# Nanobody design against a Bacillota Spo0A homolog

Target, a stage 0 sporulation protein A homolog from Bacillota (possibly a single domain): MNINEMTVLICDDSMFARKKLSMSISGFGVKAVYEAADGEEAVSKYKEFKPDVVFMDIIMPKVTGIEALKQIIAEDPDAKVIMASSVGTQSHLKDALKSGAVDFLQKPIADNDALNVLENVAKGVL

Starting nanobody (VHH, 124 residues): QVKLEESGGGSVQTGGSLRLTCAASGRTSSVSTVGWFRQAPGKEREFVSGIVLIVGLTGYADSVKGRFTISRDNAKNTVDLQMNSLKPEDTAIYYCAARSPMNIKYPPGSFAYWGQGTQVTVSS

Here is the predicted structure of the unmutated complex.
Amino acid sequence: MNINEMTVLICDDSMFARKKLSMSISGFGVKAVYEAADGEEAVSKYKEFKPDVVFMDIIMPKVTGIEALKQIIAEDPDAKVIMASSVGTQSHLKDALKSGAVDFLQKPIADNDALNVLENVAKGVL
Amino acid sequence: QVKLEESGGGSVQTGGSLRLTCAASGRTSSVSTVGWFRQAPGKEREFVSGIVLIVGLTGYADSVKGRFTISRDNAKNTVDLQMNSLKPEDTAIYYCAARSPMNIKYPPGSFAYWGQGTQVTVSS
């Protein structure tokens, strides 16, 4: 698929981080960008919009990013969820990968790393 | 911008051991996952072993589990594959490959950088 056909969900309880990444991804020319401020909203919006790619912060209120990941994968085993964290704890990273995340990025997410994820999903690498 | 160089290949008898080394140079900070692949004559390239560098999470093809061990040395920017209890069916060109994604699935198409390969020959 092409990047201009992709839909993206960004899940982060930091409004600054969420809007910054949303602006970057919109600038790459994707079809739509959705946002969630907590894990409960992330799961709800995944079910509603079925985005092609999810960027999911690990630490969020209500439902954590890892728990949201598990719920999304249970509903859609083909979901493309990239976990993100300010703190790269090895236990969180291992848990995310074993729970079905397709990649893990350290925050702040650089524009070229975000674009690389979209390209890898578009061409079927992820 | 990442260069991979394999070493340690050669000939050995059945039951022998070899240690392959993959040395990375260039922009190695962009490398998160290293894999070993092999290709026997007339066959497709197949996954052997992989490692997610930051966490040390390893994976192995079923055909090599218990015989091969992948390890890393962050100070030297190397990844080794210790191959024990070698069999004639392990004969192949072994390739080191690297990528930025940390996914624990290792399809060859997900790897951006490849070494030139090193021959491993196991005689009966």

The site on the target comprised helix residues Gln90, Leu93, Lys94, Leu97, Lys98 and Asn120, a strand from Asp103 to Gln106, and loop residues including Val102, Val125 and Leu126. Initially, the nanobody's CDR2 lay against the helix, with Val55 on target Gln90, Leu93 and Lys94, and Leu57 on target Leu97. Its CDR3 residues 101 to 104 reached target Leu93, Leu97, Val102, Asp103 and Leu126.

All structures and binding outcomes here were computed, and none was measured. Each candidate was made from the baseline, the best design up to that point, and compared with it. Mutations always refer to the nanobody, and numbering is sequential along each chain rather than by an antibody scheme.

1. M102L replaced a CDR3 methionine that rested on target Leu93 and Leu97 and made a backbone hydrogen bond to target Asp103. Predicted affinity decreased, and the starting design remained the baseline. No reliable bound pose emerged. Leucine is also hydrophobic, but its branched side chain may have fitted less easily than flexible methionine.

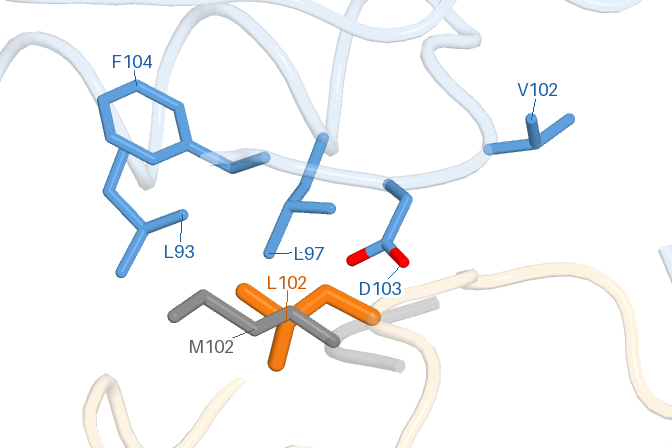
M102L near target Leu93, Leu97, Asp103 and Phe104, with the old side chain in gray, the new one in orange and target residues in blue. In every panel, a dashed line is a polar contact in that particular model; the description keeps to bonds found in a majority of the models.

2. S32K changed a CDR1 serine that had no consistent contact with the target. The mutation was predicted to strengthen binding, and this candidate became the baseline. Lys32 made no consistent contact either, although the nanobody's Met102 now also touched target Phe104. The benefit may have been indirect, through loop positioning or attraction to target Asp103, but the contacts did not establish a cause.

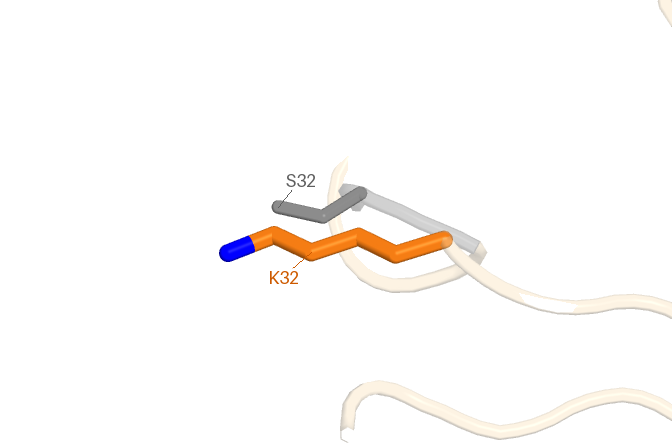
S32K, with no target residue near enough to be drawn.

3. M102I altered the methionine lying against target Leu93, Leu97 and Phe104. Predicted binding was much weaker, so Met102 stayed. The isoleucine touched target Leu97, Asp103 and Phe104 but missed Leu93. Taken with the leucine result, this suggested that branched bulk fitted poorly between the target's helix and strand.

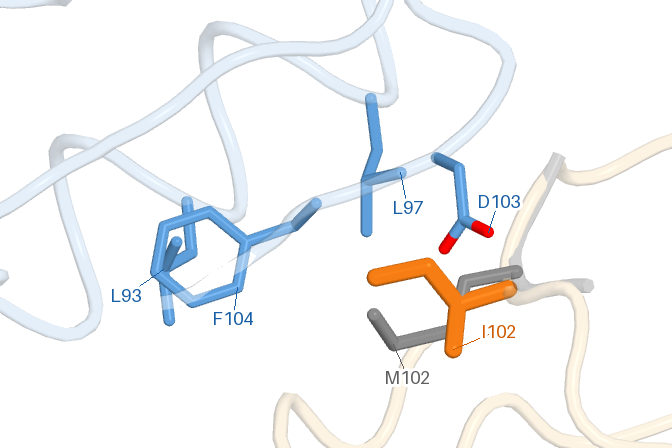
M102I with target Leu93, Leu97, Asp103 and Phe104.

4. P101Q exchanged the CDR3 proline that sat against target Leu126. Predicted affinity fell, and the mutation was dropped. Glutamine still reached Leu126, so no lost contact explained the result. A polar amide was plausibly a poorer partner for that hydrophobic side chain.

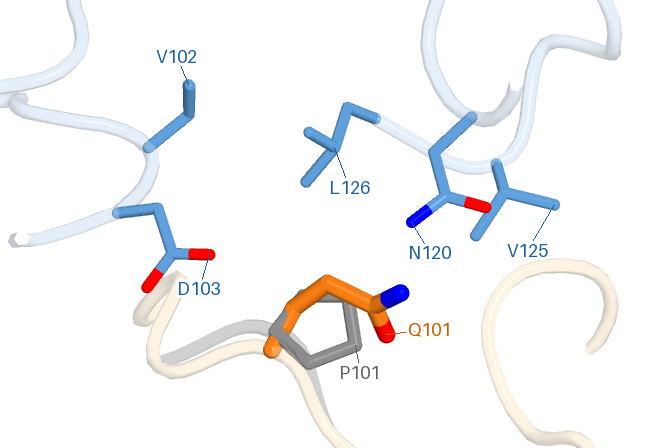
P101Q with target Val102, Asp103, Val125 and Leu126.

5. V52A, P101I and S110T were combined. Val52 in CDR2 had grazed target Leu97, Pro101 had rested on target Leu126, and Ser110 in CDR3 had brushed target Val125. The set was predicted to weaken binding greatly and was discarded. The complex had no dependable pose, and the loss could not be assigned to any one mutation.

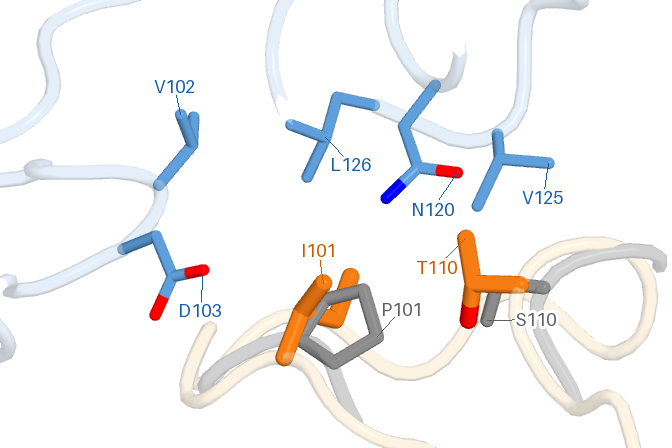
P101I and S110T with target Asp103, Asn120, Val125 and Leu126.

6. M102R and N103D put charges at adjacent CDR3 positions. Met102 had contacted target Leu93, Leu97 and Phe104, and Asn103 had contacted target Val102. Predicted affinity decreased sharply, leaving the baseline as it was. No convincing pose was obtained. Burying charge against these hydrophobic residues would probably be costly, though the two mutations were not separated.

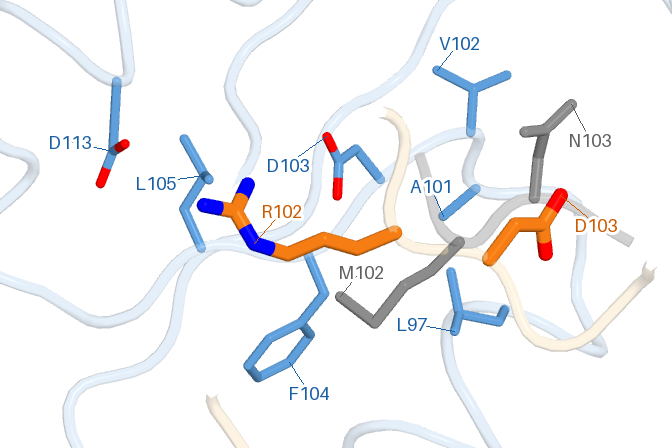
M102R and N103D with target Leu97, Val102, Asp103 and Phe104.

7. I54T, L57I and P101I spanned CDR2 and CDR3. Ile54 had touched target Leu93 and made a backbone hydrogen bond to target Gln90. Leu57 had lain across target Lys94, Leu97 and Lys98, and Pro101 against target Leu126. Predicted binding was weaker, and none of the three was kept. Thr54 retained the hydrogen bond but lost Leu93, Ile57 lost Leu97, and Ile101 still met Leu126. The nanobody's Val55 also left target Gln90. Thinner packing along the helix was a likely contributor.

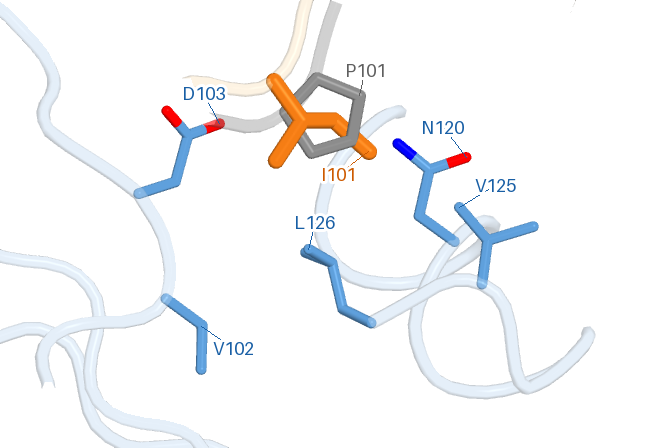
P101I with target Val102, Asp103, Val125 and Leu126.

8. I54R and P101F replaced the isoleucine at target Gln90 and Leu93 and the proline at target Leu126. Together they were predicted to strengthen binding, and both joined Lys32 in the baseline. Phe101 spread over target Asp103, Val125 and Leu126. Arg54 kept the Leu93 contact without the hydrogen bond to Gln90, while the nanobody's Met102 lost target Phe104. The aromatic ring's wider coverage may have helped, but this candidate could not apportion the credit.

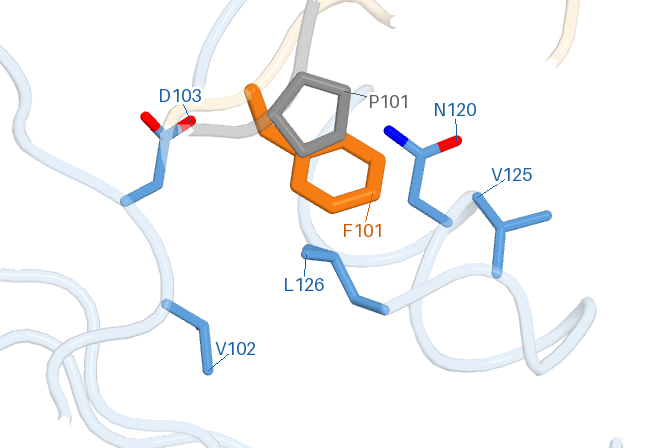
P101F with target Val102, Asp103, Val125 and Leu126.

9. R54N shortened the CDR2 side chain that rested on target Leu93. A large decrease in predicted affinity followed, so Arg54 was retained. Asn54 made a backbone hydrogen bond to target Gln90 but no longer packed against Leu93. The nanobody's Val52 lost target Leu97, while its Leu57 gained target Lys94. Position 54 seemed to need enough length or nonpolar surface to pack against the target, which arginine and isoleucine offered more readily than asparagine or threonine.

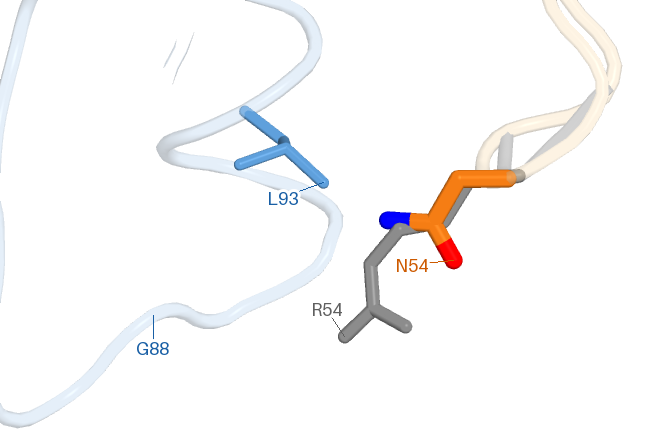
R54N with target Gly88 and Leu93.

10. K32A, R54I and F101P trimmed position 32 and restored two starting residues. Lys32 had by now been grazing target Asp103, Phe104 and Leu105, Arg54 touched target Leu93, and Phe101 covered target Asp103, Val125 and Leu126. Predicted binding was weaker, and the baseline stood. Ala32 had no stable contact, Ile54 traded Leu93 for the backbone bond to target Gln90, and Pro101 reached only Leu126. The nanobody's Met102 regained target Phe104, which apparently did not offset the combined losses.

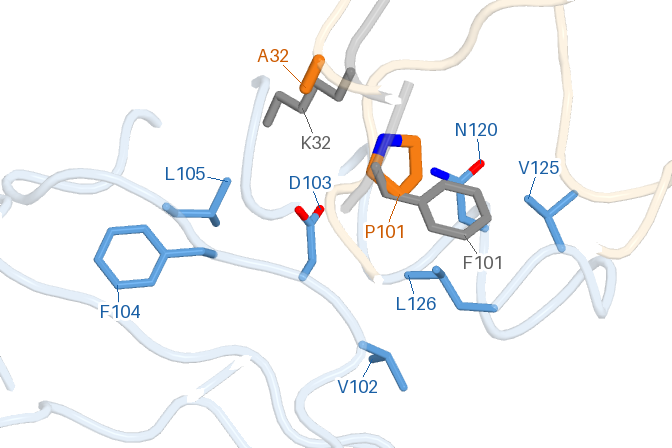
F101P and K32A with target Asp103, Phe104, Leu105, Val125 and Leu126.

11. F101L, M102L and N103L placed three consecutive leucines in CDR3. Phe101 had covered target Asp103, Val125 and Leu126. Met102 had touched target Leu93 and Leu97, with a backbone bond to target Asp103, and Asn103 had packed against target Val102 and shared a backbone hydrogen bond with it. Predicted affinity dropped steeply, and the candidate was set aside. It gave no trustworthy pose. Hydrophobicity alone seemed insufficient here, and M102L had already been unfavorable by itself.

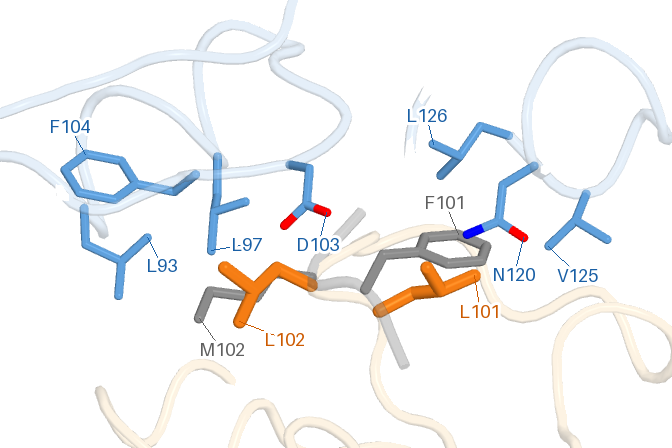
M102L and F101L with target Leu93, Leu97, Phe104, Val125 and Leu126.

12. V52I added one carbon to a CDR2 residue in contact with target Leu97. Predicted affinity was essentially unchanged, and Val52 stayed. Ile52 touched the same leucine, while the nanobody's Leu57 lost its contact with it. One contact may simply have been enlarged at the expense of another.

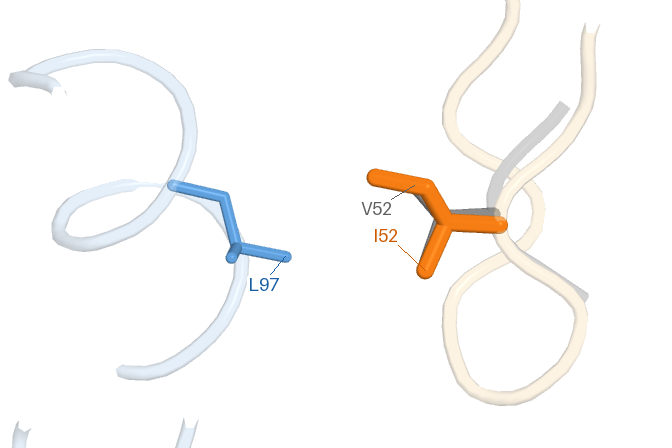
V52I with target Leu97.

13. F101Q, I104V and S110A all fell in CDR3. Phe101 had contacted target Asp103, Val125 and Leu126, Ile104 had rested on target Leu97, and Ser110 had skimmed target Val125. The combination was predicted to weaken binding and was not adopted. Val104 and Ala110 kept their partners, but Gln101 lost Val125. The nanobody's Asn103 still hydrogen-bonded to the backbone of target Val102, though no longer through its own backbone. Losing the ring was a plausible cause, although it was not isolated.

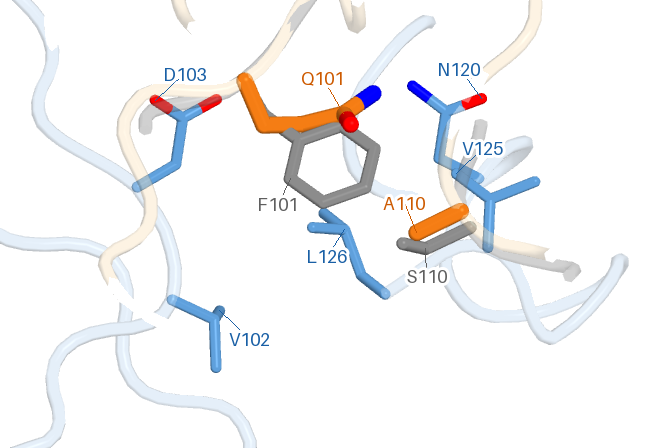
F101Q and S110A with target Asp103, Asn120, Val125 and Leu126.

14. M102A, N103G and I104N rewrote three adjacent CDR3 residues. Met102 had packed against target Leu93 and Leu97 and bonded through its backbone to target Asp103. Asn103 had paired with target Val102, and Ile104 had touched target Leu97. Predicted affinity increased, and all three entered the baseline. Ala102 kept the backbone bond and touched target Leu97 and Phe104, while Gly103 made only light contacts. Asn104 still packed against Leu97 and added hydrogen bonds to the backbone of target Leu97 and Lys98. The nanobody's Lys32 now packed against target Phe104 and bonded to its backbone, and Arg54 shifted from target Leu93 to Phe104. Smaller residues may have let the loops settle closer, with asparagine capping the end of the helix, but no single mutation could be credited.

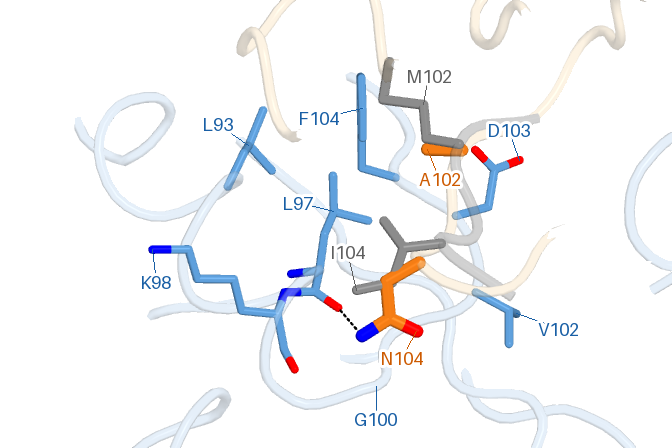
M102A and I104N with target Leu93, Leu97, Lys98, Asp103 and Phe104.

15. V52K, L57F and N104G changed three residues around target Leu97. Val52 had touched that leucine, Leu57 had spanned target Lys94, Leu97 and Lys98, and Asn104 had bonded to the backbone of the latter two. Predicted binding was far weaker, and the baseline was kept. No credible pose remained. A charge beside Leu97, a bulkier ring and the loss of the asparagine's hydrogen bonds could each have contributed.

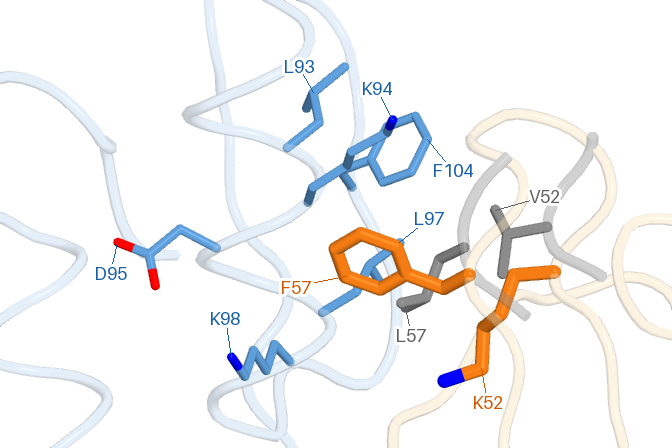
L57F and V52K with target Leu93, Lys94, Leu97 and Lys98.

The best design was candidate 14, carrying S32K, I54R, P101F, M102A, N103G and I104N: QVKLEESGGGSVQTGGSLRLTCAASGRTSSVKTVGWFRQAPGKEREFVSGIVLRVGLTGYADSVKGRFTISRDNAKNTVDLQMNSLKPEDTAIYYCAARSFAGNKYPPGSFAYWGQGTQVTVSS

Its predicted binding was much stronger than that of the starting nanobody, although the modelled interface was only moderately confident.

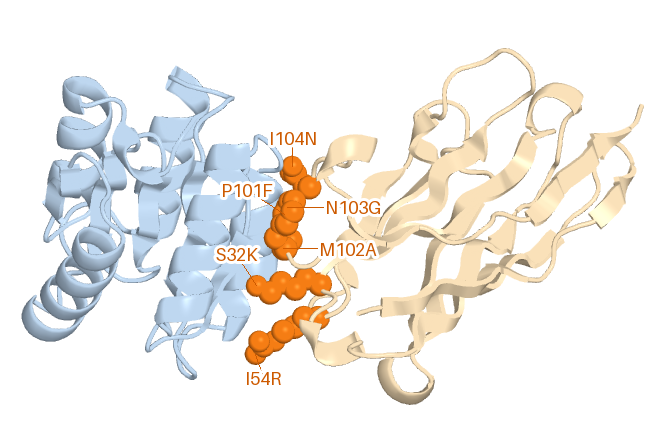
The whole final complex, with the target in pale blue, the nanobody in pale orange and side chains that differ from the start as orange spheres.

The predictions favored a binder that surrounded target Leu97 and engaged the neighboring strand. Along the helix, this meant aliphatic residues at nanobody positions 52, 55 and 57, with valine and isoleucine about equal at 52. Long basic side chains suited positions 32 and 54. In the final model, Lys32 formed a salt bridge with target Asp103, Arg54 hydrogen-bonded to target Gln90, and both packed against target Phe104.

In CDR3, the predictions favored phenylalanine at 101 over target Val125 and Leu126. They also favored, as a set, small residues at 102 and 103 followed by an asparagine at 104 that could bond to the target's helix backbone. The clearest things to avoid were leucine or isoleucine at 102, asparagine at 54 and glutamine in place of proline at 101. Charged residues facing target Leu97 also fared badly, although they were tried only in combinations.